# A nanobody against a Ferroplasma HEPN protein

The starting design was a 112-residue nanobody that sat across a helical face of its target, a HEPN protein from Ferroplasma.

Target sequence: MSFSEAEILKKRANDFLEEGAHLIDIKKYDLAIFNLDQYCELILKYKILTKLGFYLDTHSLKELINKLSEFDDNIKDLVNNEKDLLYIGRLTDAYISARYMPFEFDEKETKNVYKFIVEVFNRYVNRI

Starting nanobody: EVQLVESGGGLVQAGGSLRLSCVASGIKISGSPLAWYRQPPGNERDWVATIQSSLIFYADSVKGRFTVSRDNAKNTLYLQMNSLEPEDTATYYCWDNRNEIWGQGTLVTVSS

A model of the two together, with the target as the first chain:
């Protein structure tokens, strides 16, 4: 997979983060969480591709984090910290359960997920 | 080329106020997800605040004391810092998540 293909992953990831924030603003919380999960998934895949040299085809954020920890073990904190792991699981559940939605996410939960991403998740990913 | 340039840092007494500026070029801040980070002496960079769309989020340690705003005509992001404490001493950075660009930083020192 070429460098330009990796940059497509990064661009798409950032599009999902931006759309997630917009969806929060217009109160479409279920769609917002889905977009936020896609950001996390694609940005991790981007880092794995650029740092480890291959594309890992999974939707499990935990699996992606564990693989990327082979390059930078600090990111393992996201799955070892009990509170962080709950957010990681919540995001993965939103993707996995998308076919069976109509579950409602409320404003507070969705904003907390966004805050987790910009405060905690990105802190680890941006170092890589 | 995308550039972010911070300014407005300095020495201030505890309880005082400062306003930081981040002037962007090569992007328009009106559509960009932008953030403020700070790096206390001898520590890692910590997230301070994010602005994206109409949403603004703050770290718990600064909530109620710091305010983010932007001026789209000047392509400038601001951080108004009130009720400063010695623990706020840090180099403050502007961050563009989309392009993965940091500014060069502006030092804020809060003396007791």
């Amino acid at each position: 997979m070429s460098f330009s293909e990796a940059e497509i992953l990064k661009k798409r990831a950032n599009d999902f983060l931006e759309e997630g924030a917009h969806l929060i603003d217009i109160k479409k919380y279920d769609l917002a969480i889905f977009n936020l999960d896609q950001y996390c998934e694609l940005i991790l895949k981007y880092k794995i591709l650029t740092k480890l040299g291959f594309y890992l085809d999974t939707h499990s954020l935990k699996e992606l984090i564990n693989k990327l920890s082979e390059f930078d073990d600090n990111i393992k904190d996201l799955v070892n910290n009990e509170k962080d792991l709950l957010y990681i699981g919540r995001l993965t559940d939103a993707y996995i359960s998308a076919r069976y939605m109509p579950f409602e996410f409320d404003e507070k939960e969705t904003k907390n997920v966004y805050k987790f991403i910009v405060e905690v998740f990105n802190r680890y990913v941006n170092r890589i | 080329e995308v550039q972010l340039v911070e300014s407005g840092g300095g020495l201030v007494q505890a309880g005082g106020s400062l306003r930081l500026s981040c002037v962007a070029s090569g992007i328009k801040i009106s559509g960009s997800p932008l953030a403020w980070y700070r790096q206390p002496p001898g520590n890692e960079r910590d997230w301070v605040a994010t602005i994206q769309s109409s949403l603004i989020f703050y770290a718990d340690s600064v909530k109620g004391r710091f305010t983010v705003s932007r001026d789209n005509a000047k392509n400038t992001l601001y951080l108004q810092m009130n009720s400063l404490e010695p623990e706020d001493t840090a180099t403050y950075y502007c961050w563009d998540n989309r392009n993965e660009i940091w500014g060069q930083g502006t030092l804020v020192t809060v003396s007791s």

Numbering runs sequentially along each chain, rather than by an antibody scheme. Every structure and binding outcome here was computed, not measured.

The binder's CDR2 covered target Ala21, Ile24 and Tyr114, with framework Trp47 lying alongside on target Lys115, Val118 and Glu119. In CDR3, Arg98 formed salt bridges with target Asp15 and Glu18, and Glu100 with target Lys10 and Lys47. All mutations below are in the binder.

## Round 1: Ser54Lys

Ser54Lys yielded a binder predicted to grip far less firmly than the start. The CDR2 serine had hydrogen-bonded to target Asp25. Lysine might seem a natural partner for that acid, but the variant could not be placed reliably, leaving the cause unclear.

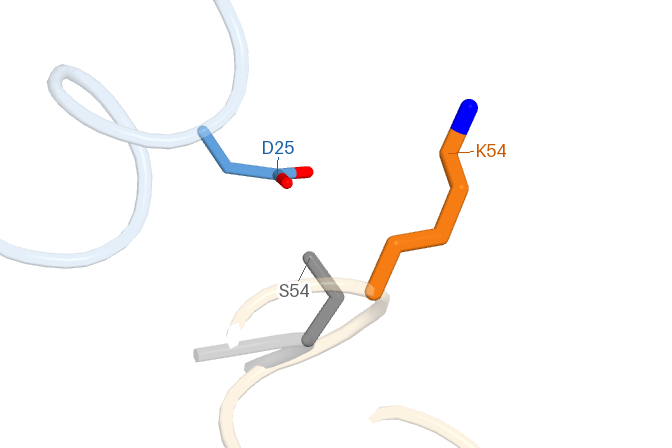
Ser54Lys beside target Asp25, with the old side chain gray, the new one orange and target residues blue. Each close-up shows one of several predicted models, with close polar atoms joined by dashes; a bond that most other predictions lack is treated as absent in the text.

## Round 2: Ser53His

For Ser53His, the prediction was essentially no change from the start. The serine had no consistent partner and histidine only grazed target Asp25, so the starting design stayed.

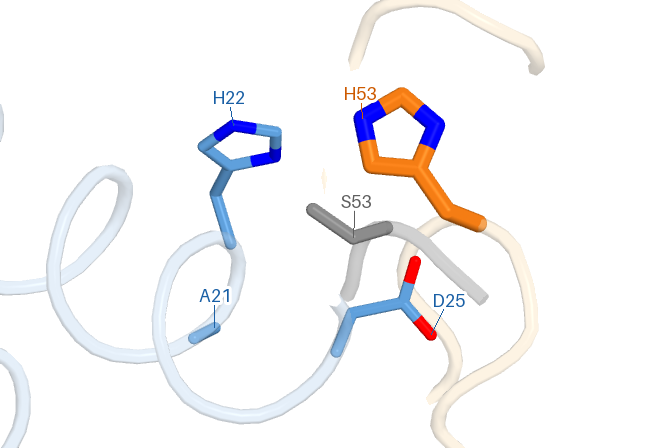
Ser53His with target Ala21, His22 and Asp25.

## Round 3: Gly31Pro

With Gly31Pro, predicted binding was greatly improved, and this became the current lead. In CDR1, proline rested against target Glu18, which glycine had only brushed. Binder Pro33 reached target Leu17 and binder Leu55 reached target Tyr114, although binder Gln52 lost its hydrogen bond to the Leu17 backbone. A stiffer loop may have helped seat these neighbours.

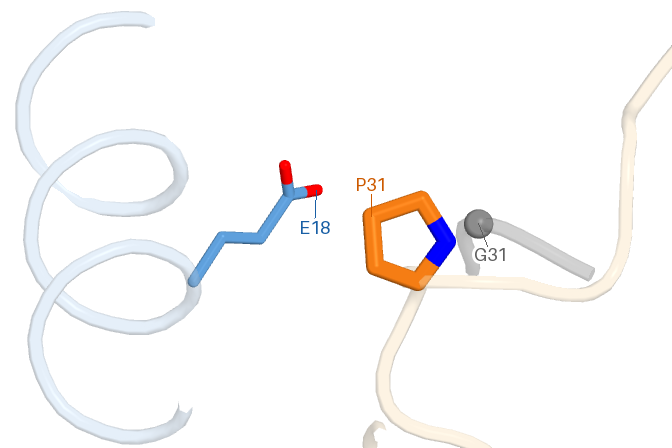
Gly31Pro beside target Glu18.

## Round 4: Ser53His and Ser54Lys

In silico, this pair's affinity declined relative to the current lead. His53 found no stable partner, while Lys54 leaned on target Asp25 without the serine's hydrogen bond. Binder Glu44 also lost its salt bridge to target Arg127. The Gly31Pro design was kept.

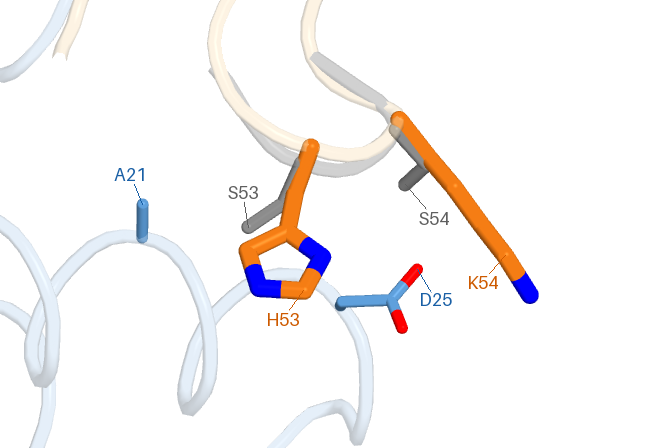
Ser53His and Ser54Lys with target Ala21 and Asp25.

## Round 5: Pro31Ala, Leu55Asn, Phe57Val and Asn99Ser

This variant was predicted to bind far less strongly and was dropped. No dependable complex emerged. Leu55 had covered target Ala21, Ile24 and Tyr114, a greasy patch that asparagine would probably suit poorly, but the mutations cannot be separated.

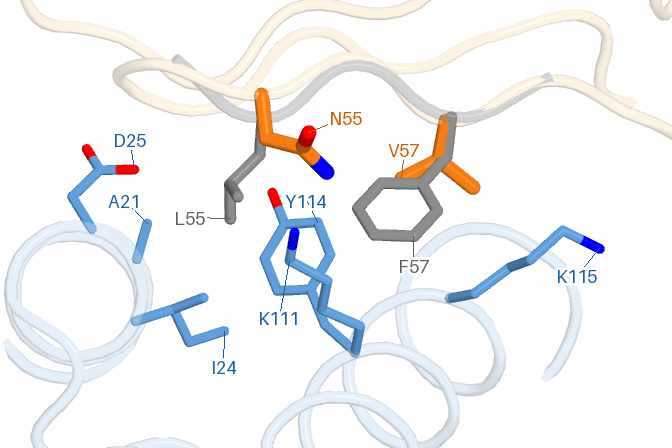
Leu55Asn and Phe57Val laid onto the earlier pose, with target Ala21, Ile24, Asp25, Lys111, Tyr114 and Lys115.

## Round 6: Ser53His and Phe57Val

Per the model, this pair left affinity about the same, so the lead stood. His53 now lay against target Ala21 and His22 and hydrogen-bonded to the Glu18 backbone. Val57 kept the phenylalanine's contacts with target Tyr114 and Lys115 but gave up Lys111. Gains and losses may have cancelled.

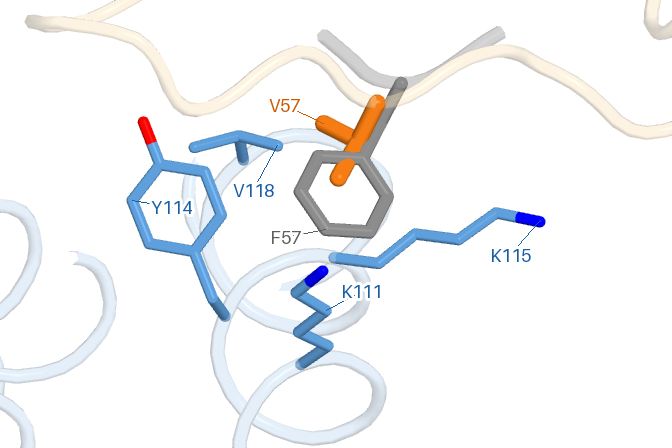
Phe57Val with target Lys111, Tyr114, Lys115 and Val118.

## Round 7: Thr50Asp, Ser53Ala, Leu55Gly and Asn97Arg

These mutations yielded a binder expected to grip far less firmly, and it was discarded. Its placement was uncertain. Thr50 had touched target Val118, and Asn97 had hydrogen-bonded to target Tyr39 and Asn122. Charging either position, or removing the Leu55 side chain, could plausibly have unseated it.

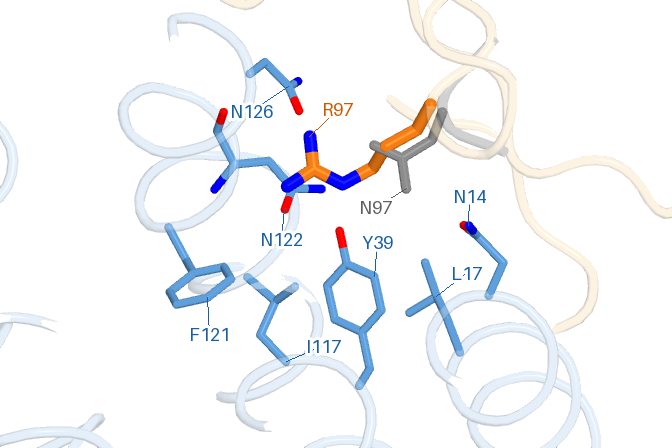
Asn97Arg laid onto the earlier pose, with target residues including Asn14, Tyr39 and Asn122.

## Round 8: Pro31Gly, Ser54Lys, Phe57Val and Asn99His

This combination was a predicted improvement and became the current lead. Gly31 again only skimmed target Glu18, but binder Pro33 and Gln52 moved against it. Lys54 lay along target Asp25 and hydrogen-bonded to it through the binder backbone. Val57 retained only target Tyr114, which binder Thr50 now reached too, and His99 had no regular partner.

The contacts do not single out a cause. Since the proline was gone and the previously unfavourable lysine was present, their effects apparently depended on context.

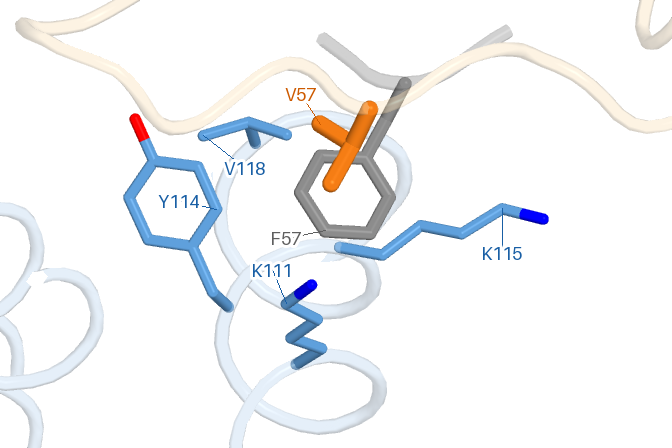
Phe57Val with target Lys111, Tyr114, Lys115 and Val118.

## Round 9: Ser53Glu and Leu55Thr

With this pair, modelled binding was badly compromised, and the lead was retained. Ser53 had been hydrogen-bonding to target Asp25; glutamate bonded to target His22 instead and brought its negative charge near Asp25. Thr55 bonded to the target Ala21 backbone but lost leucine's nonpolar contact with Ala21 and Lys111. Repulsion and thinner packing probably outweighed the new bonds.

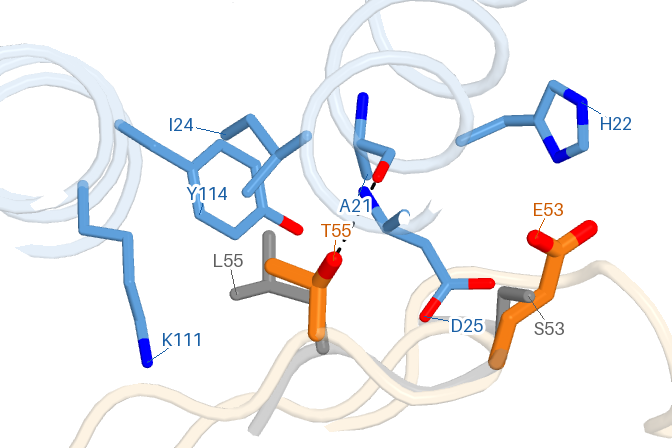
Ser53Glu and Leu55Thr with target Ala21, His22, Ile24, Asp25, Lys111 and Tyr114.

## Round 10: Pro33Ala and Ser53His

In silico, affinity improved, and this variant took over as the current lead. Ala33 gave up proline's contact with target Glu18, while His53 traded the serine's Asp25 hydrogen bond for a seat on target Glu18, Ala21 and His22. Binder Gln52 regained its hydrogen bond to target Tyr114. The smaller alanine may have let CDR2 settle, though neither mutation was tested alone in this background.

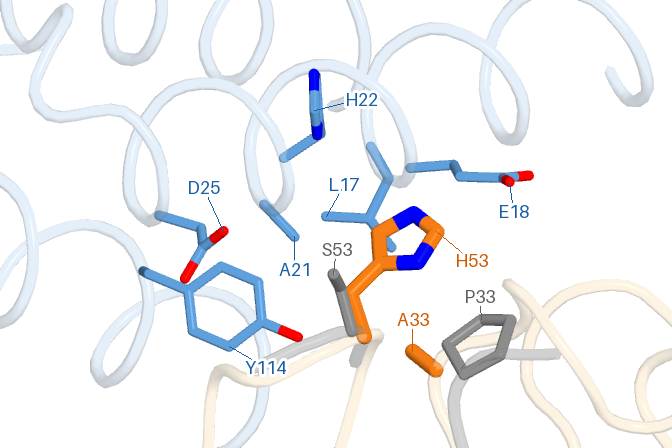
Pro33Ala and Ser53His with target Leu17, Glu18, Ala21, His22, Asp25 and Tyr114.

## Round 11: Thr50Ile

The Thr50Ile variant was predicted to bind far less strongly and was set aside. Isoleucine kept target Val118 and added Tyr114, but binder Trp47 came off Val118, and binder His53 off target Ala21 and His22. The extra bulk seems to have propped the surfaces apart.

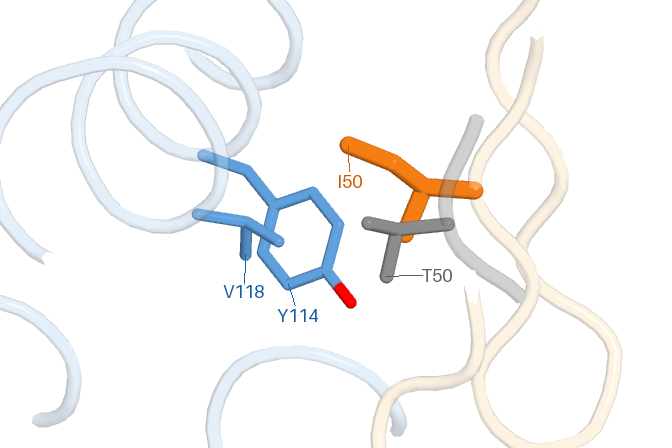
Thr50Ile with target Tyr114 and Val118.

## Round 12: Thr50Asp and Arg98Tyr

Per the model, this pair sharply lowered affinity, so it was not kept. Asp50 hydrogen-bonded to target Tyr114 but put a charge beside nonpolar Val118. Tyr98 preserved arginine's contacts with target Asn14 but lost the salt bridges to Asp15 and Glu18. Either change could account for the drop.

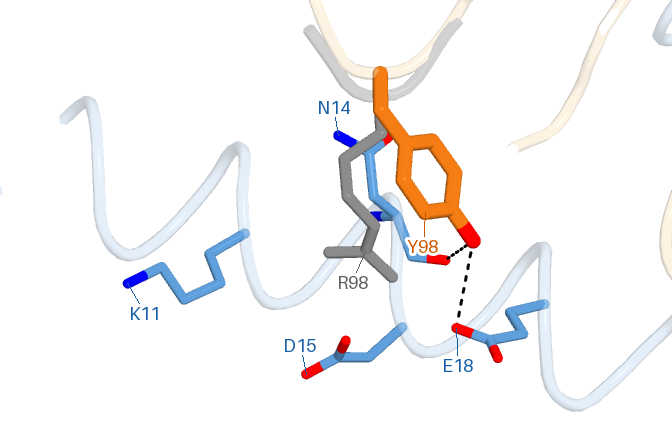
Arg98Tyr with target Lys11, Asn14, Asp15 and Glu18.

## Round 13: Tyr58Lys

Tyr58Lys yielded a binder predicted to grip about as firmly as the current lead, which stayed. Both residues hydrogen-bonded to target Lys115 through their backbone, so the side chain probably mattered little.

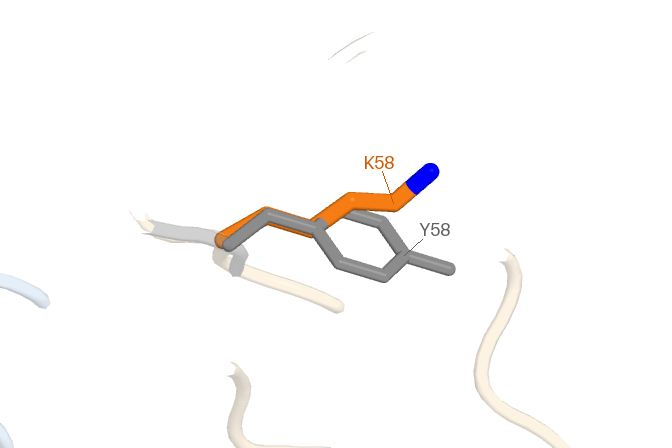
Tyr58Lys, with no target residue near enough to be drawn.

## Round 14: Gly31Leu, His53Leu, Leu55Lys and Val57Ile

This set was a large predicted regression and was abandoned. The model found no trustworthy arrangement. Lysine in place of Leu55 would bring charge to a nonpolar patch flanked by target Lys111, which makes it a suspect, though an unproven one.

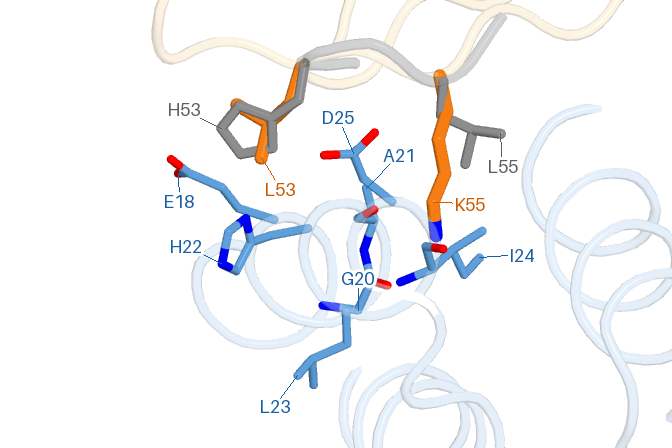
His53Leu and Leu55Lys laid onto the earlier pose, with target residues including Glu18, Ala21, His22 and Ile24.

## Round 15: Leu55Val, Tyr58Val, Trp95Asp and Glu100Asp

With these mutations, expected binding was compromised, and the lead held. Val55 kept most of leucine's patch but missed target Lys111, and Val58 kept its backbone bond. In CDR3, Asp95 lost tryptophan's contact with target Asn126, and Asp100 lost the salt bridges to target Lys10 and Lys47. Aspartate had glutamate's charge but apparently lacked its reach.

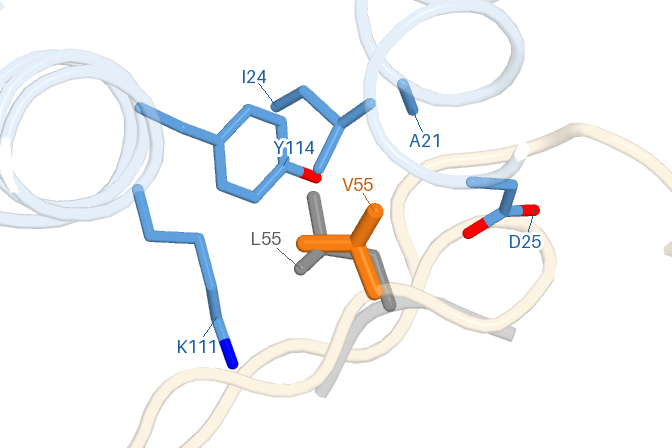
Leu55Val with target Ala21, Ile24, Asp25, Lys111 and Tyr114.

## Round 16: Lys54Ser and Val57Ile

In silico, this pair was on par with the current lead and did not replace it. Ser54 restored hydrogen bonding to target Asp25, and Ile57 covered target Tyr114 and Lys115 as valine had. Both positions appeared tolerant in this background.

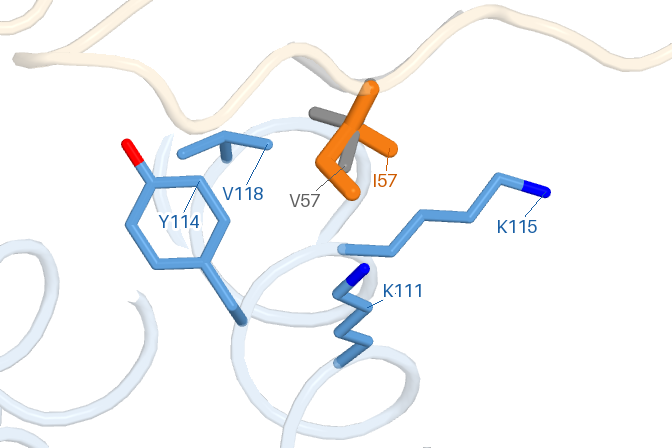
Val57Ile with target Lys111, Tyr114, Lys115 and Val118.

## Round 17: Gly31Lys, Gln52Met, Val57Asp and Arg98Leu

This variant was predicted to bind far less strongly and was rejected. Lys31, like glycine, hardly met target Glu18. Met52 lost glutamine's hydrogen bond to target Tyr114, Asp57 lost contact with target Lys115, and Leu98 forfeited the salt bridges to target Asp15 and Glu18. The damage may have been shared.

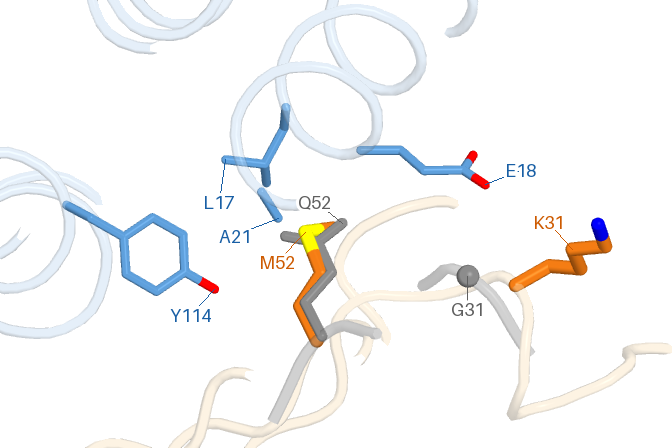
Gly31Lys and Gln52Met with target Leu17, Glu18, Ala21 and Tyr114.

## The final design

The best design came from round 10 and carried Pro33Ala, Ser53His, Ser54Lys, Phe57Val and Asn99His. It had a confidently modelled interface and was predicted to bind far better than the start.

Final nanobody: EVQLVESGGGLVQAGGSLRLSCVASGIKISGSALAWYRQPPGNERDWVATIQHKLIVYADSVKGRFTVSRDNAKNTLYLQMNSLEPEDTATYYCWDNRHEIWGQGTLVTVSS

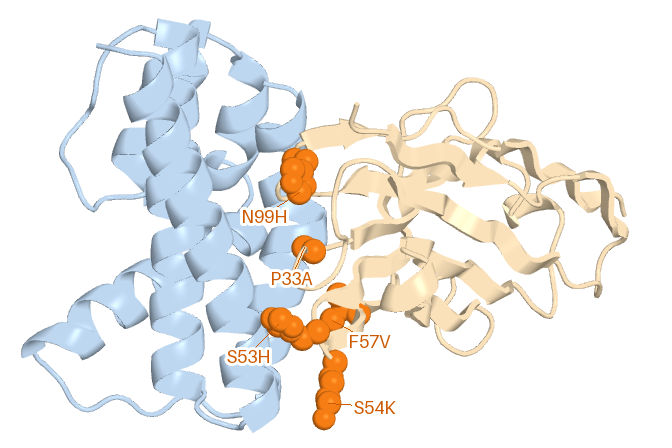
The final complex, with the target pale blue, the binder pale orange and side chains that differ from the start as orange spheres.

## What this target wants

The predictions favor a nonpolar centre, with binder Leu55 over target Ala21, Ile24 and Tyr114, and binder Trp47 and a compact Thr50 at target Val118. Every variant replacing Leu55 fared worse, although none changed it alone. Nearby, they favor binder Gln52 hydrogen-bonding to target Tyr114 and, alongside Ala33, binder His53 against target Glu18, Ala21 and His22.

In CDR3, they favor long, complementary charges, with binder Arg98 meeting target Asp15 and Glu18, and binder Glu100 meeting target Lys10 and Lys47. The best design also paired binder Asn97 with target Asn14, Tyr39 and Asn122, Trp95 with target Asn126, and framework Asp60 with target Lys115.

Binder position 57 accepted several hydrophobic residues, position 58 worked through its backbone, and positions 31 and 54 depended on their surroundings. The predictions argue against extra bulk or charge at binder position 50, polar residues at 55, an acid at 53 near target Asp25, and shortening or neutralizing the charged CDR3 side chains. Of these, only bulk at position 50 was tested in isolation.